The target is 30S ribosomal protein S17 from Hydroidolina, or possibly one domain of it.

Target sequence: MSQFLGQVVGTKMQRTVKVCVNSLQLHPVILKYWNHKKIYFAHDAEEKCREGDLILIRQCRKLSKKKSYKVIDIVEAAPVQTADLKQATGISQSG

Starting minibinder sequence: SEEEEEAEEEEEELQNLIVQLLLIILRYAKRRRRRRRATRAFMRAIERIMEEAVERGWSFEEIKQKRRRAARRIIRQARRAEEEEEQQ

Here is the predicted structure of the unmutated complex.
Amino acid sequence: MSQFLGQVVGTKMQRTVKVCVNSLQLHPVILKYWNHKKIYFAHDAEEKCREGDLILIRQCRKLSKKKSYKVIDIVEAAPVQTADLKQATGISQSG
Amino acid sequence: SEEEEEAEEEEEELQNLIVQLLLIILRYAKRRRRRRRATRAFMRAIERIMEEAVERGWSFEEIKQKRRRAARRIIRQARRAEEEEEQQ
Repeated sequence: MSQFLGQVVGTKMQRTVKVCVNSLQLHPVILKYWNHKKIYFAHDAEEKCREGDLILIRQCRKLSKKKSYKVIDIVEAAPVQTADLKQATGISQSG
Repeated sequence: SEEEEEAEEEEEELQNLIVQLLLIILRYAKRRRRRRRATRAFMRAIERIMEEAVERGWSFEEIKQKRRRAARRIIRQARRAEEEEEQQ
């Protein structure tokens, strides 16, 4: 049973969120790790997720052709009052 | 292929480790501001480790060790901040 942390990049679908997970994958030909961003579709029954949220998703039974994950928790909510989605450079901010 | 299956197992283990370490970190950061700061610091460290692992060709075990070390550093910072508040 797989669990991933990812950032929400799309919320326009009903009860489904588009989640971007950074994966470190072994390339099958050159046998070296490489960084690959994978897109997962996760069920968000309560539609609580917003773009930019850091969320925990877990593998579940297949809910649709592309959807085998569900949202478990929102670990870190995106900032509300500004469009700060691209400011996640790791610079600390005052509470 | 067999290499792809092994890679998927390693990816799953690395992702599970990230989840486990963050949840442990958050046990030591109880205030919302501290939880946010610790989460951001950890996720930044994870990204840096991923970039260096690709560039330097680190092994699976080295990647795990680097991630665990980053988590311990962040836990120590959270504990020190808690101690400073108790002394004020």

Every structure and every effect on binding described here is computed, not measured.

Should E to H at binder position 11, Q to H at 15, R to N at 33 and R to H at 40 go into affinity maturation? No; they are predicted to undermine binding, so the starting design remains the baseline. In the binder's first helix, E11 hydrogen-bonds to target S23, while Q15 rests on target F4 and hydrogen-bonds to the backbone of target N22. Neither arginine has a steady partner. The candidate has no reliable placement, but rigid histidine rings may fit poorly where flexible side chains sat.

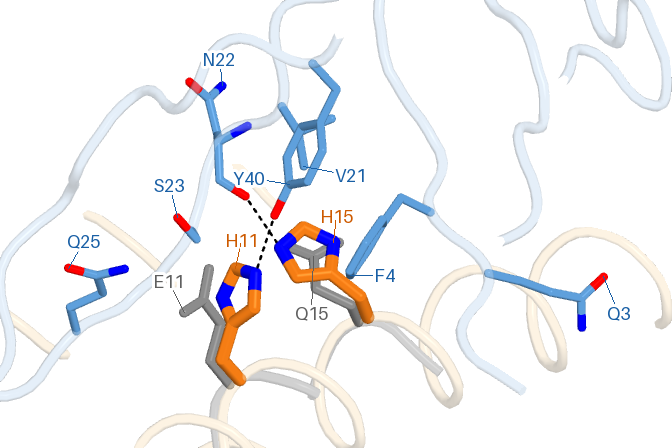
Q to H at 15 and E to H at 11 near target F4, N22 and S23, with old side chains gray, new ones orange and target residues blue. Throughout, dashed lines are the polar contacts of just the one model drawn; the text goes by what most predictions agree on, which may be fewer bonds.

So if we introduce L to V at position 26 and M to F at 50, does binding go down? Yes, it is predicted to drop sharply, and the baseline stays. Binder L26 only grazes target V75, whereas M50, in the second helix, lies against target N22, S23 and L24. No convincing complex emerges. A phenyl ring may be too broad for a spot that accommodates a bendable methionine.

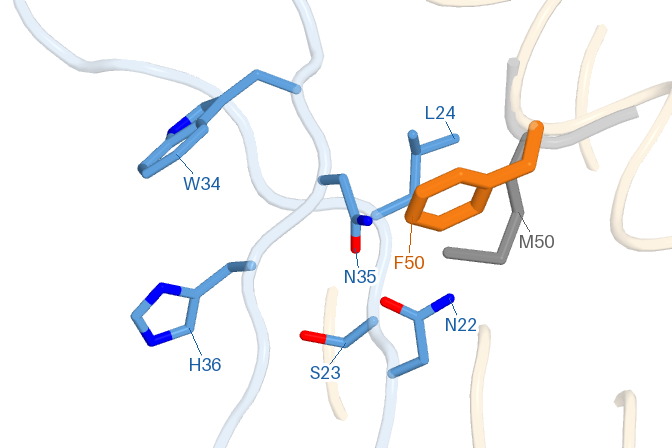
M to F at 50, with target N22, S23 and L24.

What is the binding consequence of E to Y at position 3 with Q to I at 15? Greatly reduced binding, in the prediction, so neither is kept. Binder E3 has no lasting contact to lose, which puts suspicion on position 15. Isoleucine branches close to the backbone and might crowd target F4 and N22, although the candidate's placement is too uncertain to show this.

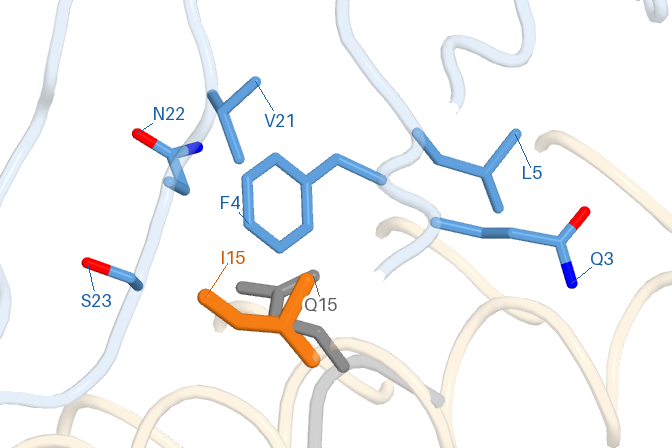
Q to I at 15, with target F4, N22 and S23.

If L to E at position 22 and M to F at 50 were adopted, would they be worth keeping? No, predicted binding declines steeply, and no dependable pose remains. Binder L22 sits against target L5, and a carboxylate is a poor partner for a leucine. Phenylalanine at 50 has now appeared in two much weaker candidates, though never alone.

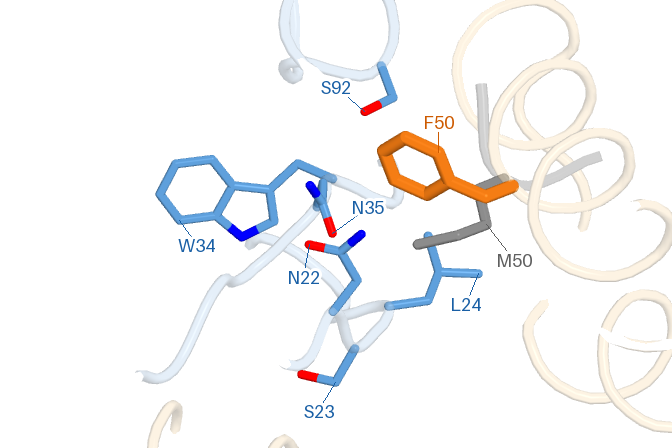
M to F at 50, with target N22, L24, W34 and N35.

What happens to binding if we go with E to T at position 3 and M to I at 43? Nothing really; the prediction is roughly unchanged, and so is the baseline. Binder T3 picks up target P28. Binder I43 settles against target L54, where methionine only brushed L5 and L54. Meanwhile binder E12 stops packing against target S2, so small gains and losses may cancel.

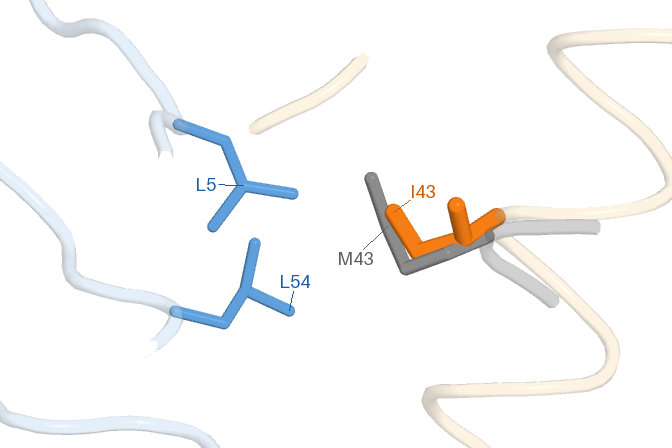
M to I at 43, with target L5 and L54.

How do E to G at position 10, E to R at 12, V to N at 19 and E to D at 47 affect affinity? Predicted affinity decreases greatly, and we discard the candidate. Binder E10 and E12 hydrogen-bond to target Y33 and S2 respectively, and binder E47 hardly reaches target N22. Binder V19 nestles among target Q3, F4, L5 and L56, a largely greasy patch that should suit a polar amide badly. With no trustworthy structure, we cannot apportion the loss.

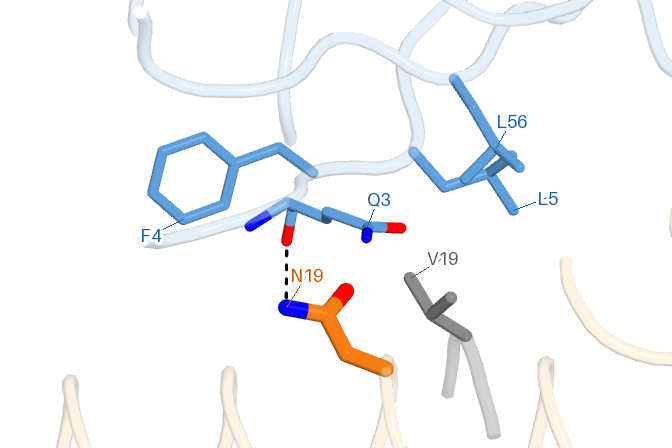
V to N at 19, with target Q3, F4, L5 and L56.

Should I to M at position 46 and E to K at 47 go into the next round? Yes; they seem to boost predicted binding, and this candidate becomes the baseline. Neither new side chain in the second helix holds a steady contact, and the faint touch on target N22 disappears. The gains lie in the first helix: binder E11 adds packing with target Q25 and a hydrogen bond to target H36, and binder Q15 meets target S23. The effect appears indirect, perhaps a small shift in seating.

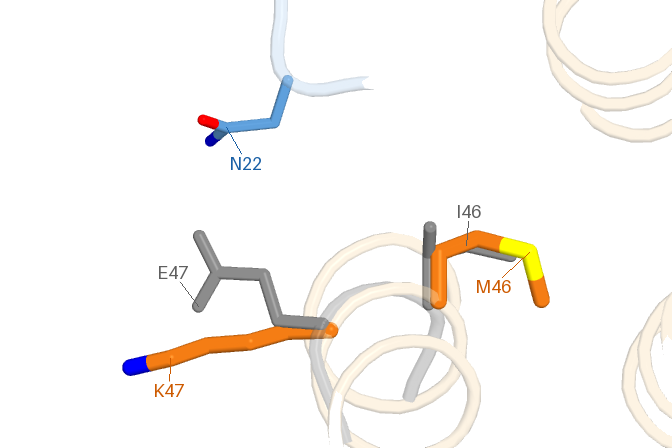
E to K at 47 and I to M at 46, with target N22.

If we introduce E to R at position 10, E to F at 12 and F to Y at 60, does binding go down? Yes, the predicted drop is large, and none is carried forward. Binder E10 and F60, the latter in the third helix, both engage target Y33, while binder E12 hydrogen-bonds to target S2 and leans on target F4. The candidate cannot be placed reliably. Plausibly, arginine and phenylalanine cannot stand in for the hydrogen-bond-accepting glutamates.

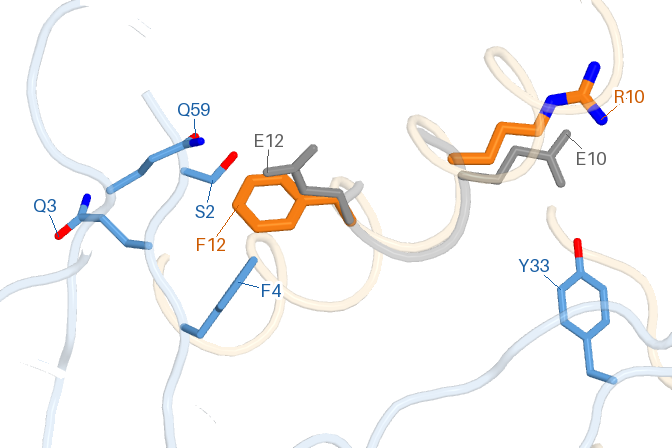
E to F at 12 and E to R at 10, laid onto the earlier design's pose, with target S2, F4 and Y33.

What follows for binding from E to N at position 11, E to W at 12, V to A at 19 and R to H at 36? Much weaker predicted binding, with no credible pose, so the baseline stands. Asparagine may be too short to bridge target S23 and H36 as binder E11 does, and alanine would fill less of the patch around target L5 and L56. The replacements also disturb binder E12's bond to target S2 and binder R36's contact with target E76, so no single cause stands out.

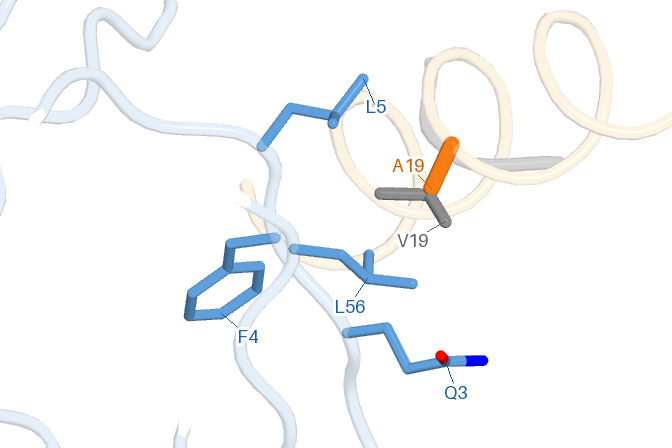
V to A at 19, laid onto the earlier design's pose, with target Q3, F4, L5 and L56.

Would T to I at position 39 and M to K at 50 be worth keeping? Yes, predicted binding improves, and both enter the baseline. Binder T39 merely skimmed target L54, V75 and E76; the more hydrophobic isoleucine lies against V75 and E76. Binder K50 gives up methionine's contact with target N22 but stays on target L24 and now hydrogen-bonds to target N35. Lysine offers a slender greasy stem with a polar tip, which seems to suit this mixed surface. Either replacement could be responsible.

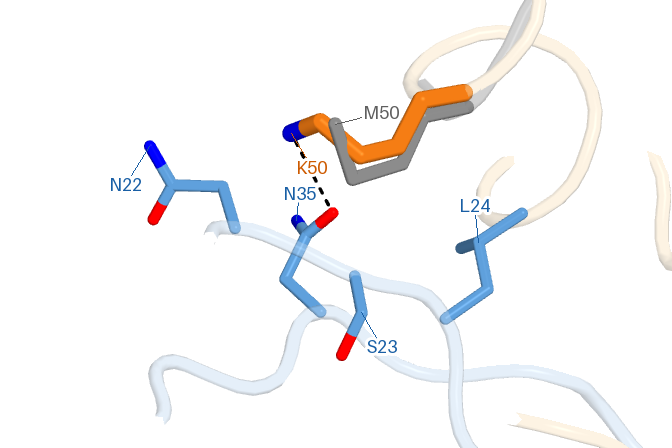
M to K at 50, with target N22, L24 and N35.

What happens if we go with E to Q at position 10 and Q to G at 15? Predicted binding stays about level, and the baseline is retained. Binder Q10 preserves the hydrogen bond to target Y33, suggesting that the charge is dispensable. Binder G15 only brushes target Q3 and F4, where glutamine pressed on F4 and S23. Elsewhere binder I18 gains target L5, and binder E12 trades its hydrogen bond to target S2 for packing, while binder E11 and L14 lose packing with target H36 and Y33 respectively. Position 15 appears to tolerate having no side chain.

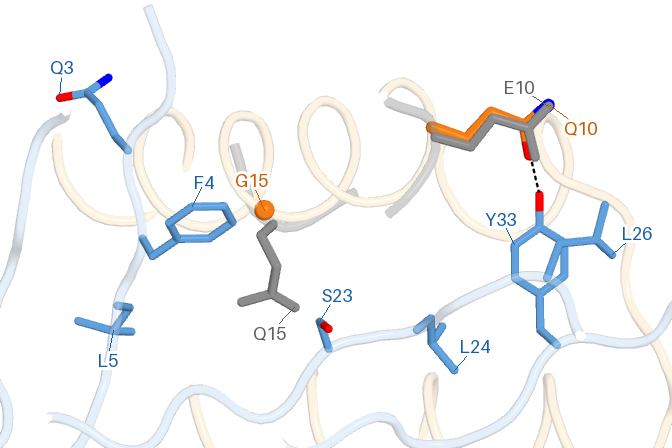
Q to G at 15 and E to Q at 10, with target F4, S23 and Y33.

What do E to L at position 3, L to Q at 14, Q to G at 15 and Q to E at 20 do to affinity? Computed affinity increases, and all four join the baseline. Binder L3 reaches target P28 and L31, hydrophobic partners that glutamate left unused. Binder L14 lay on target Y33; Q14 instead rests on target L24 and hydrogen-bonds to its backbone. Binder G15 again sheds most of glutamine's contacts, and position 20 still has no steady partner. Binder E4 and L23 gain target P28 and L56 respectively, and binder E12 again swaps its bond to target S2 for packing. Since glycine brought no gain in the previous pairing, positions 3 and 14 are likelier contributors.

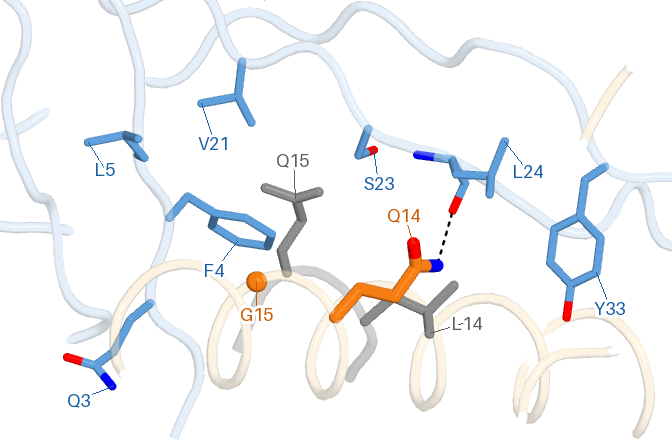
Q to G at 15 and L to Q at 14, with target F4, L24 and Y33.

Should L to V at position 3, R to Q at 36 and K to R at 47 go forward? No; they are predicted to weaken binding severely. The shorter binder V3 keeps target P28 but misses L31, and binder L23 loses target L56. Position 36 grazes target E76 before and after, and position 47 loses only a faint touch on target Q93. These modest changes do not fully explain so large a fall.

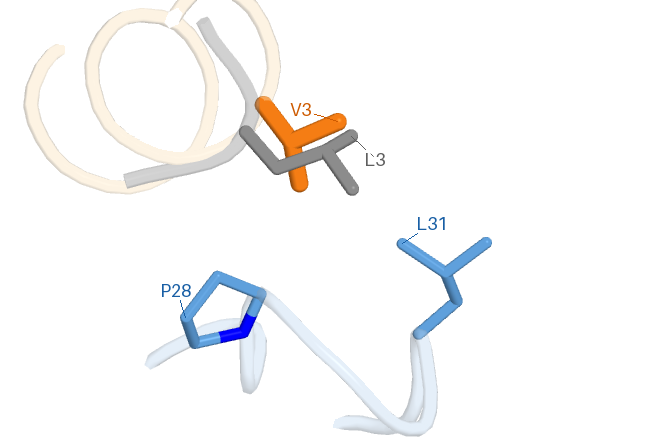
L to V at 3, with target P28 and L31.

So if we introduce E to N at position 11, I to W at 18 and I to E at 39, does binding go down? Yes, predicted binding falls a long way, and we keep the baseline. There is no reliable pose, but each replacement carries a risk. Asparagine shortens binder E11's reach toward target S23, Q25 and H36. Tryptophan adds bulk where binder I18 meets target L5, and glutamate puts a negative charge beside target V75 and the acidic E76.

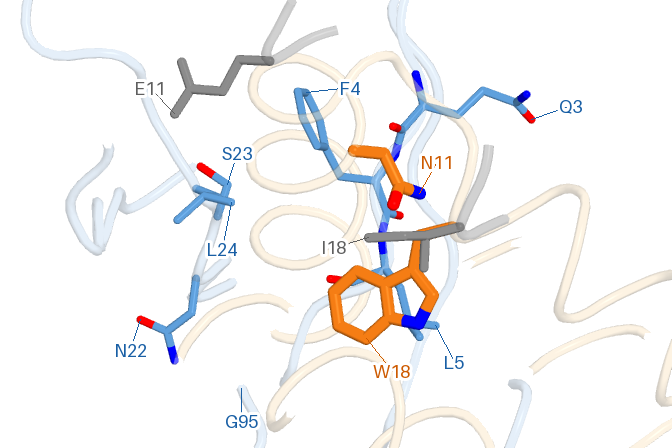
E to N at 11 and I to W at 18, laid onto the earlier design's pose, with target L5 and S23.

What is the consequence of I to Y at position 18 with V to N at 19? Strongly reduced binding is predicted, with no settled placement, and the pair is dropped. Binder I18 covers target L5, and binder V19 covers target Q3, F4 and L56. A large ring beside a polar amide probably spoils this close hydrophobic fit. Every candidate altering either position has fared much worse, though always with other replacements present.

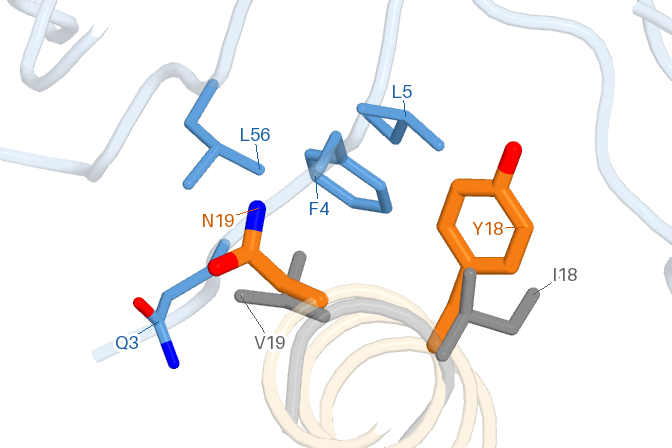
V to N at 19 and I to Y at 18, laid onto the earlier design's pose, with target F4, L5 and L56.

If R to K at position 40, K to Q at 47 and R to M at 72 were adopted, would they be worth keeping? Yes, modelled binding improves, making this the baseline. None of the new side chains contacts the target steadily, and binder K47's slight touch on target Q93 goes. Binder E10 adds packing with target Y33, and binder V19 regains target L5. However, binder L3 loses target L31, binder E4 loses target P28, and binder K50 loses its hydrogen bond to target N35. The contacts leave the improvement largely unexplained.

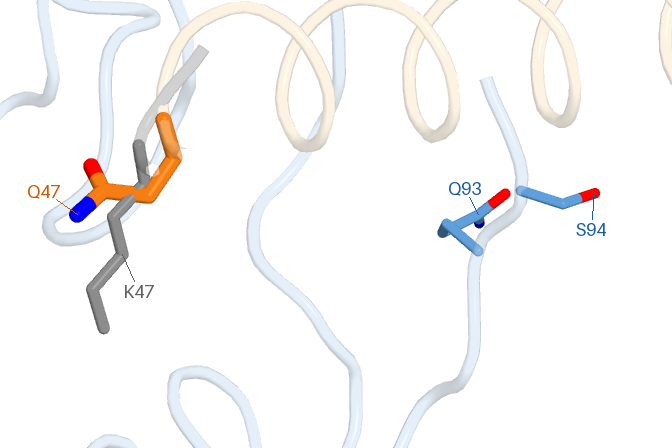
K to Q at 47, with target Q93 and S94.

That candidate is the best overall, with a confidently modelled interface and predicted binding far better than the starting design's.

Final sequence: SELEEEAEEEEEEQGNLIVELLLIILRYAKRRRRRRRAIKAFMRAMQRIKEEAVERGWSFEEIKQKRRRAAMRIIRQARRAEEEEEQQ

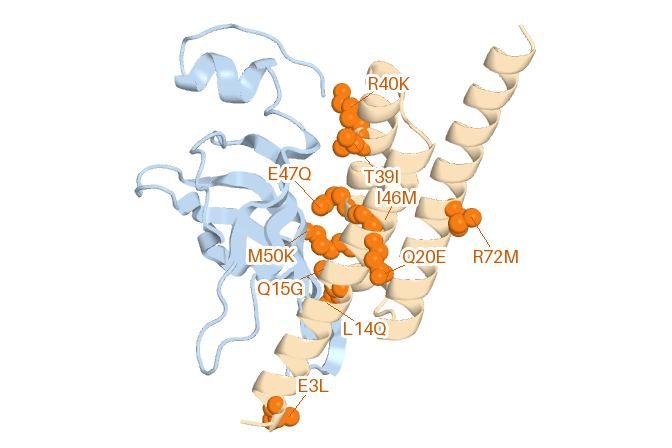
The whole final complex, with the target pale blue, the binder pale orange and side chains that differ from the start as orange spheres.

What, then, does this target want? The predictions favor compact aliphatic side chains at binder positions 18, 19, 22 and 23, covering target F4, L5 and L56. Binder I39 and M43 extend that cover to target V75 and L54. Around target L24, Y33 and W34, they favor hydrophobic support from binder V54, F60 and I63, with a slender, flexible residue such as lysine at 50.

The favored polar contacts come from glutamate or glutamine at binder position 10 for target Y33, glutamate at 11 for target S23, Q25 and H36, and glutamate at 12 near target S2 and K67. Binder Q14, N16 and R35 add hydrogen bonds to the target's backbone, and position 15 can be as small as glycine.

The predictions argue against rings at binder positions 12, 15, 18 and 50, branching at 15, a shorter side chain at 11 or 19, polarity at 19, and negative charge at 22 or 39. Because the replacements came in groups, each of these preferences remains an inference.